# Fitting a Helical Minibinder to a GNAT Acetyltransferase

The binder covers a patch of β-strands and adjoining loops on a GNAT family acetyltransferase from Pseudovibrio. Aromatic and aliphatic side chains lie exposed here among acidic and basic ones, and the 73-residue minibinder meets them with two helices.

Target sequence: MRVSFRSIPAVLTYNLRQSVLWPDSPIERVKVPKDEQALHIGAYEGENLIGVGSFFSDLPFVRLRKLAVLPEKQGCGVGSRLIRFAASQPDLQKAEQLWCDARQDAVLFYQRLGFRIEGDTFEKSGVVYVRALAEISALSQCPSLSGQSF

Starting binder sequence: SEEELEEAAYAEAIREFRELAERAFAEEMERRRARGEPLGEAEQAEYYRRLRYRLYRELFRMFEEALERRRRQ

All structures and effects on binding are computed predictions of the interface, not measurements. Each mutant is made from the working design, the best so far, and compared with it. Mutations are always in the binder, and target residues are labelled as such.

## 1. F17V and F60I

F17, on helix 1, rests against target P60 and F61. F60, on helix 2, lies against target W99, R131 and L133. The mutant is predicted to be strongly affinity-lowering.

No reliable bound arrangement emerges. Both mutations replace a broad ring with a smaller, β-branched side chain, which probably covers less surface and suits a helix less well, but their effects cannot be separated.

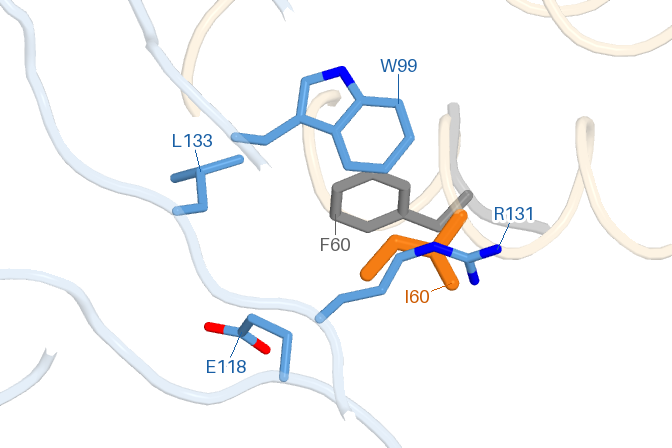
F60I, laid onto the earlier design's pose beside target W99, E118, R131 and L133, with the old side chain gray, the new one orange and target residues blue. In every panel, a dashed line is a polar contact in that particular model; the text follows the consensus of the predictions, so the two can differ.

## 2. E19A and A21L

Neither E19 nor A21, both on helix 1, keeps a steady contact with the target. With these mutations on the binder, predicted binding is down relative to the working design.

The new side chains make no lasting contact either, so the interface contacts do not explain the loss.

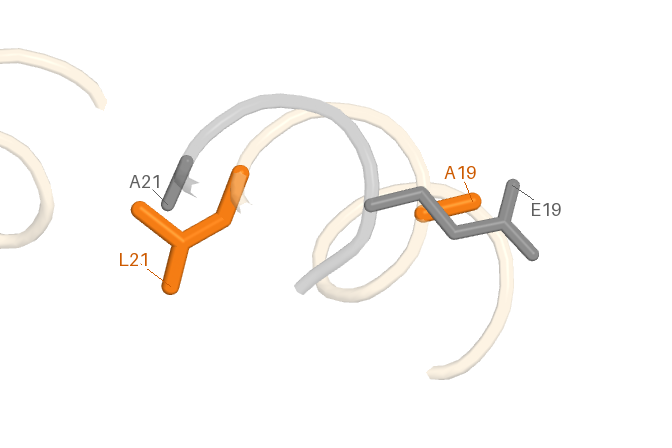
E19A and A21L, with no target residue near enough to be drawn.

## 3. E7I and Y53W

E7, on helix 1, touches target loop residues P33 and K34, forming a salt bridge with the lysine. Y53, on helix 2, lies against target R116 and E135 and hydrogen-bonds to the arginine. The pair is expected to leave the strength of the complex about unchanged and is not kept.

I7 retains only target P33, while W53 spreads across target Q97, R116, L133 and E135. Binder R57 also comes near the like charge of target R116. Wider packing may offset the poorer electrostatics.

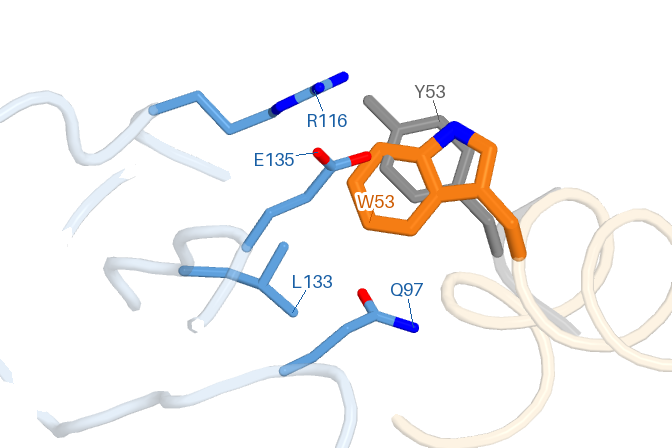
Y53W beside target Q97, R116, L133 and E135.

## 4. Y53R and F60M

Two rings on helix 2 are replaced: Y53, which meets target R116 and E135, and F60, which meets target W99, R131 and L133. In silico, the mutant should lower affinity sharply.

The binder cannot be placed with confidence. Arginine may be repelled by target R116, and flexible methionine lacks the flat face of phenylalanine. Either or both could be responsible.

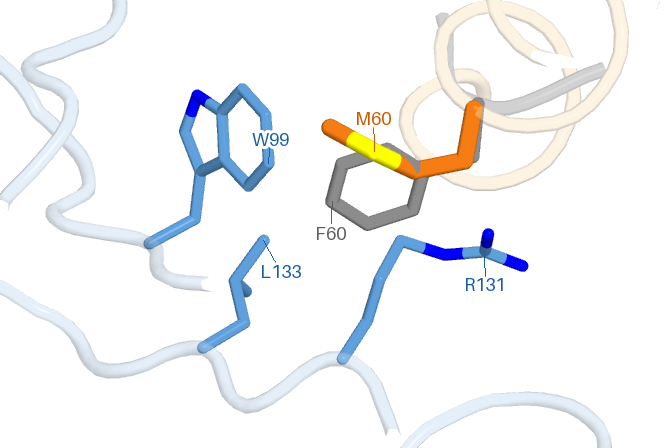
F60M beside target W99, R131 and L133.

## 5. E64D

E64, on helix 2, forms a salt bridge with R131 on a target strand. Modelled against the target, E64D gives a gain in affinity and enters the working design.

Aspartate makes the same salt bridge with one less methylene group. The shorter side chain may lose less freedom on pairing, although the contacts alone do not account for the gain.

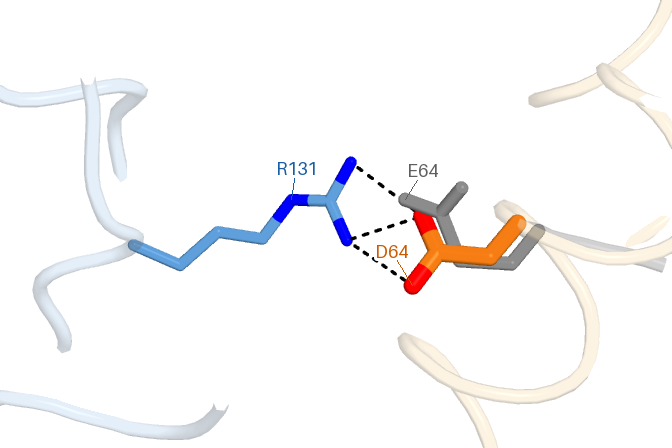
E64D beside target R131.

## 6. I14M and D64E

I14, on helix 1, sits against target D58 and F61, and D64 pairs with target R131. Applied to the working design, these mutations are predicted to disfavor binding heavily.

The modelled complex is too uncertain to inspect. Because D64E simply restores the starting residue, which supported a defined interface, I14M is the likely cause of that uncertainty. Compact, branched isoleucine may fit a space that the longer methionine does not.

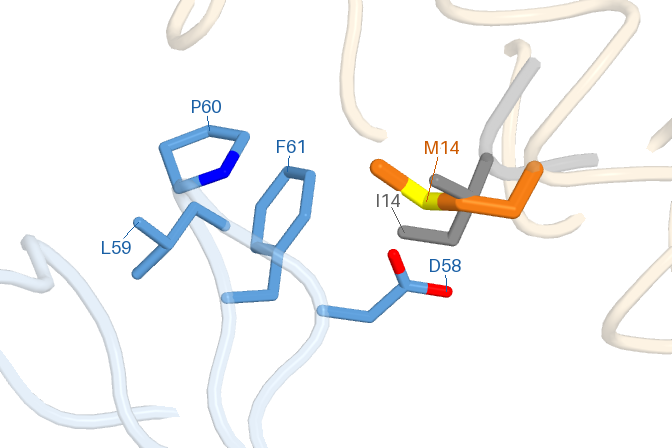
I14M beside target D58, L59, P60 and F61.

## 7. F17L

The ring of F17 covers target P60 and F61, where a loop joins a strand. The prediction classes F17L as strongly affinity-lowering.

Leucine reaches only target F61. On helix 2, R52 loses target P60, Y56 loses its hydrogen bond to target E118, and Y53 switches its hydrogen bond from target R116 to E135. Hydrophobicity alone seems insufficient at position 17, where the full ring may help seat both helices.

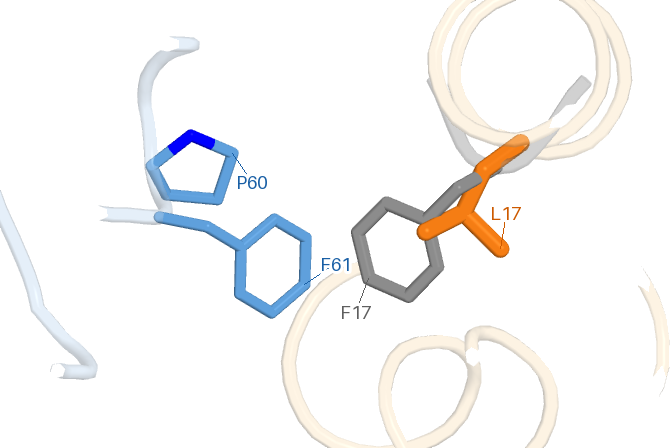
F17L beside target P60 and F61.

## 8. F17E and R57N

F17 contacts target P60 and F61, while R57, on helix 2, forms a salt bridge with target E118. With both mutations, computed binding falls far below that of the working design.

No dependable placement is found. Glutamate would press a charge against a nonpolar patch, and asparagine cannot form a salt bridge. The earlier F17L result casts suspicion on position 17, though R57N may contribute.

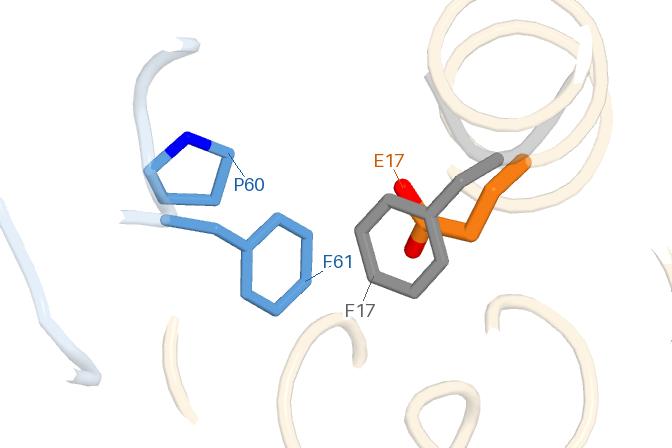
F17E beside target P60 and F61.

## 9. R52K

R52, on helix 2, leans on target P60 and forms a salt bridge with target E96, both in loops. R52K is expected to weaken the complex greatly.

Lysine keeps both interactions, so the contacts leave this result unexplained. Conserving a charge does not guarantee an equivalent design.

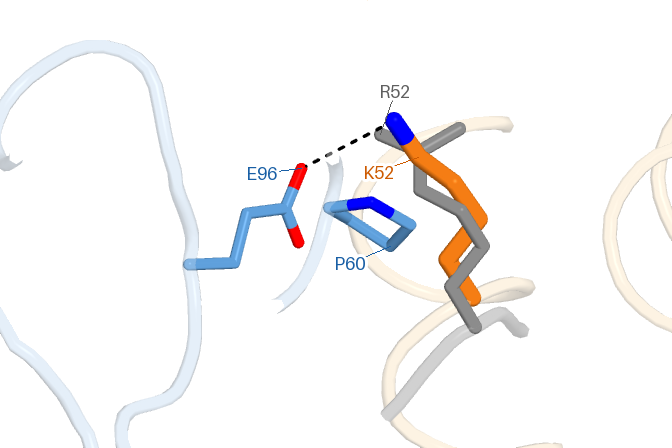
R52K beside target P60 and E96.

## 10. Y56W and F63R

On helix 2, Y56 touches target F61, E118 and L133 and hydrogen-bonds to the glutamate, while F63 rests on target W99 and R131. Modelled against the target, the mutant shows a large loss in affinity.

Its binding geometry is unresolved. Tryptophan may be too bulky for the site, and arginine would put a positive charge near target R131. Neither explanation is tested alone.

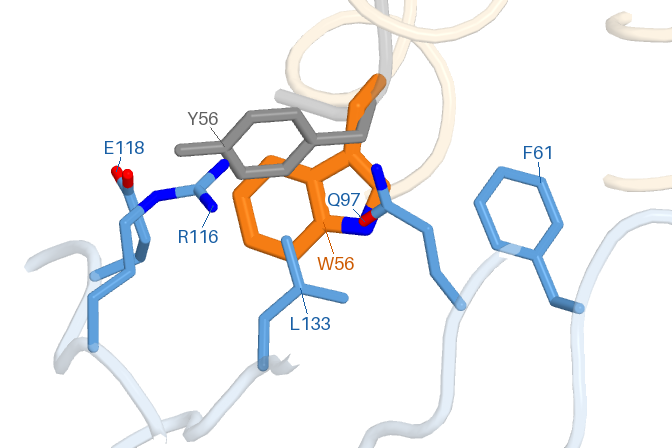
Y56W beside target F61, Q97, R116, E118 and L133.

## 11. A21L and R52V

A21 has no stable partner on the target, whereas R52 touches target P60 and pairs with target E96. Applied together, the mutations are predicted to favor binding, and both join D64 in the working design.

L21 now reaches target P60, and V52 nestles against target P60, F61 and E96. Binder Y48 and R49 gain contact with target E96, and R57 settles against target E118, although Y53 loses its hydrogen bond to target R116. Nonpolar packing around the proline plausibly outweighs the lost salt bridge. The credit belongs to the pair, since neither mutation is tried alone.

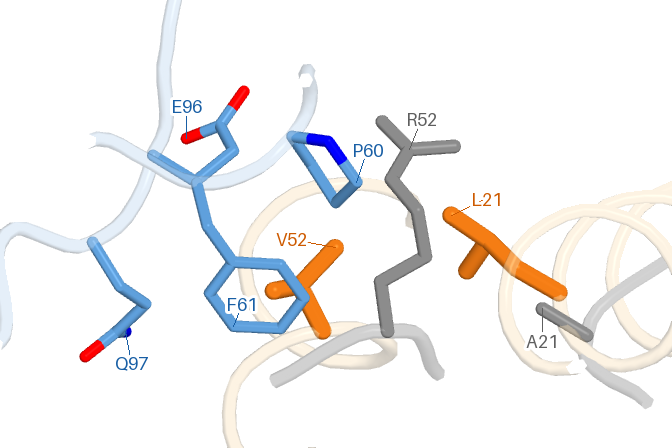
R52V and A21L beside target P60, F61, E96 and Q97.

## 12. Y48F and R57T

Y48, on helix 2, contacts target P60 and E96, and R57 both lies against target E118 and pairs with its charge. The mutant is predicted to be affinity-preserving, and the working design stays as it is.

F48 keeps both partners, and T57 still touches target E118. This suggests that neither the tyrosine hydroxyl nor the salt bridge is essential.

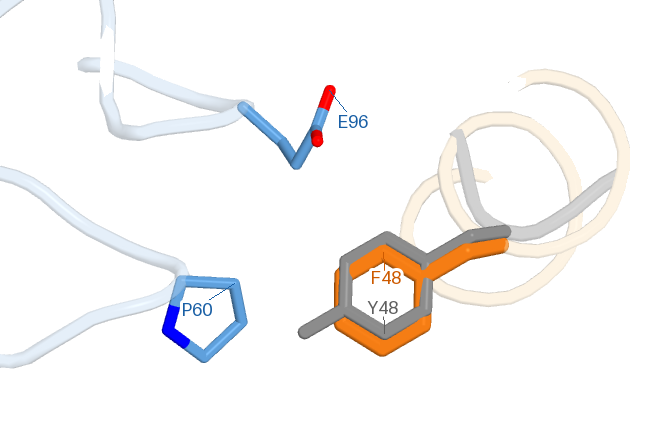
Y48F beside target P60 and E96.

## 13. L21F and R57P

L21 rests on target P60, and R57 engages target E118. With these mutations on the binder, predicted binding is about level with the working design, and neither is carried forward.

F21 makes no steady contact, and P57 only grazes target E118. Both positions appear tolerant, although proline generally destabilizes a helix and remains a risky choice.

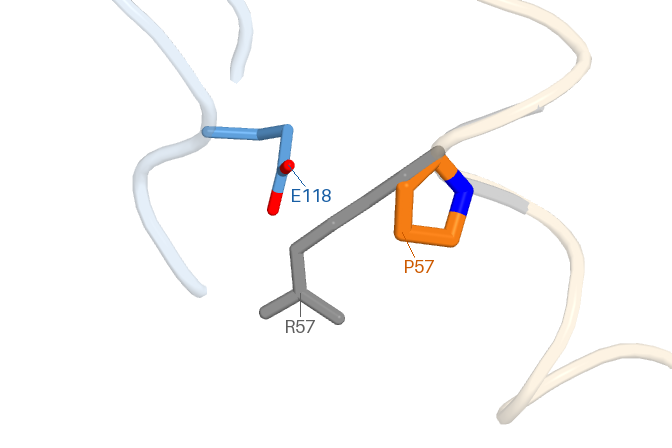
R57P beside target E118.

## 14. R18Y and R49K

R18, on helix 1, hydrogen-bonds to the backbone of target L59, and R49, on helix 2, touches target E96. The pair is expected to weaken the complex.

Y18 merely brushes target L59 and P60, while K49 keeps target E96 and adds a hydrogen bond to target S137. The lost backbone bond is a plausible cause, but an effect of the lysine cannot be excluded.

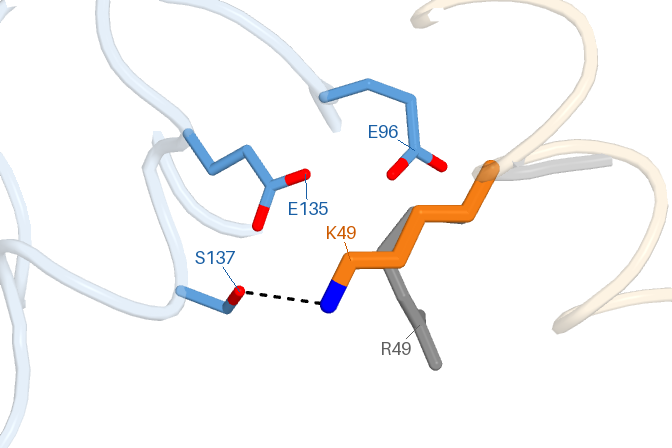
R49K beside target E96, E135 and S137.

## 15. Y53F and F63Y

Y53 lies against target R116 and E135, and F63 against target W99 and R131. In silico, the two mutations should not appreciably alter affinity, and they are not retained.

F53 keeps only target R116. Y63 preserves its packing and adds a hydrogen bond to target R63. A small loss and a small gain may cancel, or neither hydroxyl may matter much while the rings remain.

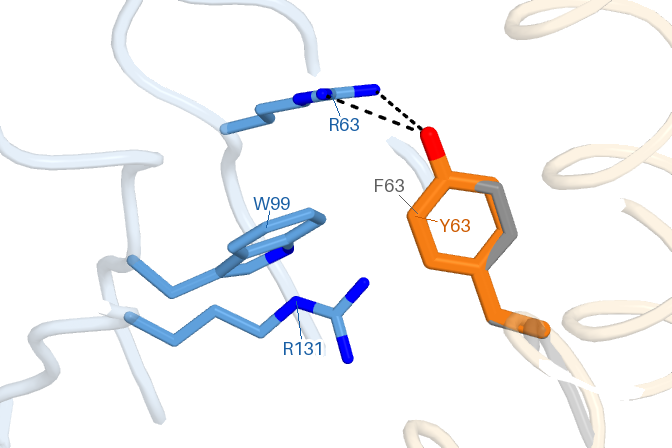
F63Y beside target R63, W99 and R131.

## 16. Y56Q

Y56 sits among target F61, E118 and L133, with a hydrogen bond to the glutamate. Modelled against the target, Y56Q gives essentially no change in affinity, so tyrosine stays.

Glutamine reproduces the packing and the hydrogen bond, though binder I14 loses touch with target F61. Reach and a hydrogen-bond donor may matter more here than aromaticity.

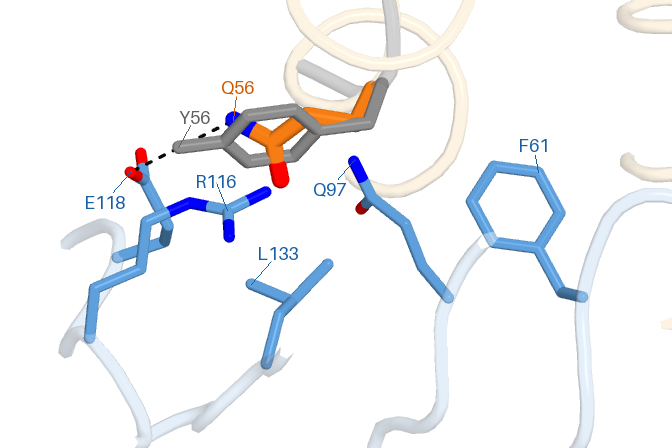
Y56Q beside target F61, Q97, R116, E118 and L133.

## 17. E7M and F60Q

E7 touches target P33 and forms a salt bridge with target K34. F60 now contacts target W99, E118, R131 and L133. Applied to the working design, the mutations are predicted to disfavor binding strongly.

M7 touches both loop residues without the salt bridge, and Q60 retains only target R131. Binder Y56 gains target W99 but loses its hydrogen bond to target E118, against which R57 no longer packs. A polar amide probably fills the phenylalanine's site poorly. Position 60 is the likelier cause, since mutant 3 loses the same salt bridge without net cost, but it is not isolated.

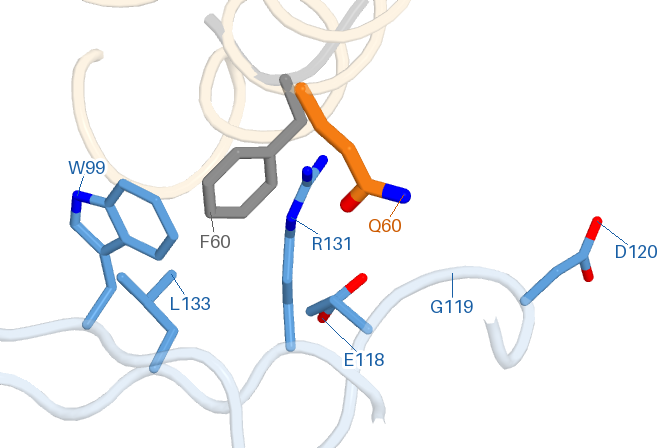
F60Q beside target W99, E118, G119, D120, R131 and L133.

## 18. Y10A

Y10, on helix 1, lies against target D58 and W99 and hydrogen-bonds to the tryptophan. Y10A is predicted to be affinity-lowering.

Alanine loses these contacts and scarcely reaches target R63. Binder R18 gains a salt bridge with target D58 and Y56 engages target R116, while L21 and R57 lose their packing on target P60 and E118, respectively. The rearrangement apparently fails to replace what the tyrosine supplies.

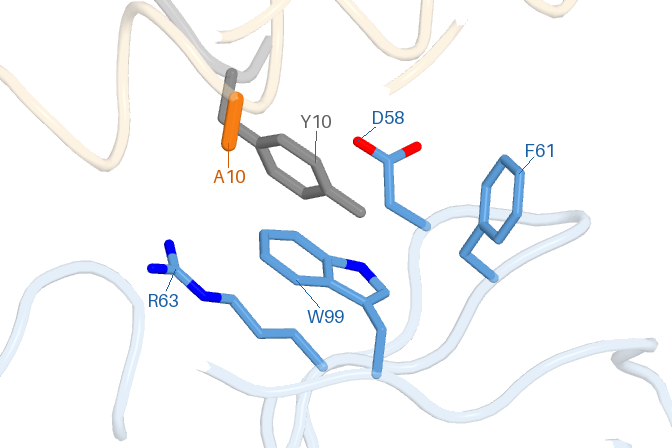
Y10A beside target D58, F61, R63 and W99.

## The final design and the target's preferences

The best design is mutant 11, which carries A21L, R52V and E64D. Its interface is confidently modelled, and its predicted binding is far better than that of the start.

Final binder sequence: SEEELEEAAYAEAIREFRELLERAFAEEMERRRARGEPLGEAEQAEYYRRLVYRLYRELFRMFDEALERRRRQ

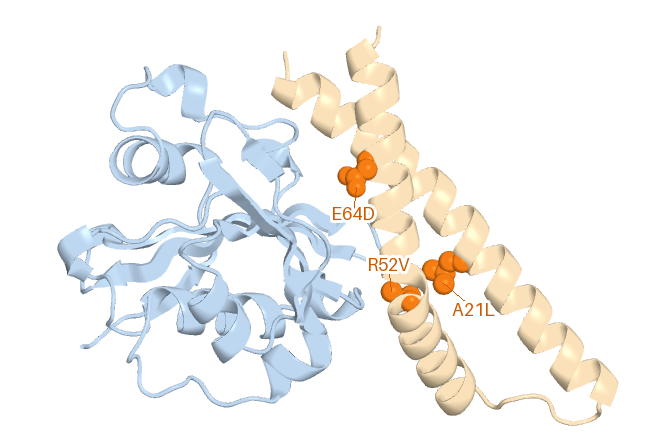
The whole final complex, with the target pale blue, the binder pale orange and the side chains changed by A21L, R52V and E64D as orange spheres.

The predictions favor a binder that covers two largely nonpolar patches. Around target P60 and F61, they favor phenylalanine at binder position 17 and isoleucine at 14, supported by the aliphatic pair L21 and V52. Around target W99, R131 and L133, they favor aromatic rings at binder positions 10, 60 and 63, although the evidence for the last two comes from double mutants. Among the polar contacts, aspartate at 64 is preferred to glutamate opposite target R131, and the hydrogen bond from binder R18 to the target backbone appears worth keeping.

Binder positions 48 and 57 allow some latitude, 53 accepts other aromatic rings, and 56 accepts glutamine. The predictions argue against smaller or polar replacements at 17 and 60, alanine at 10, methionine at 14 and lysine at 52. More tentatively, they disfavor extra bulk at 56 and new positive charges facing target R116 or R131.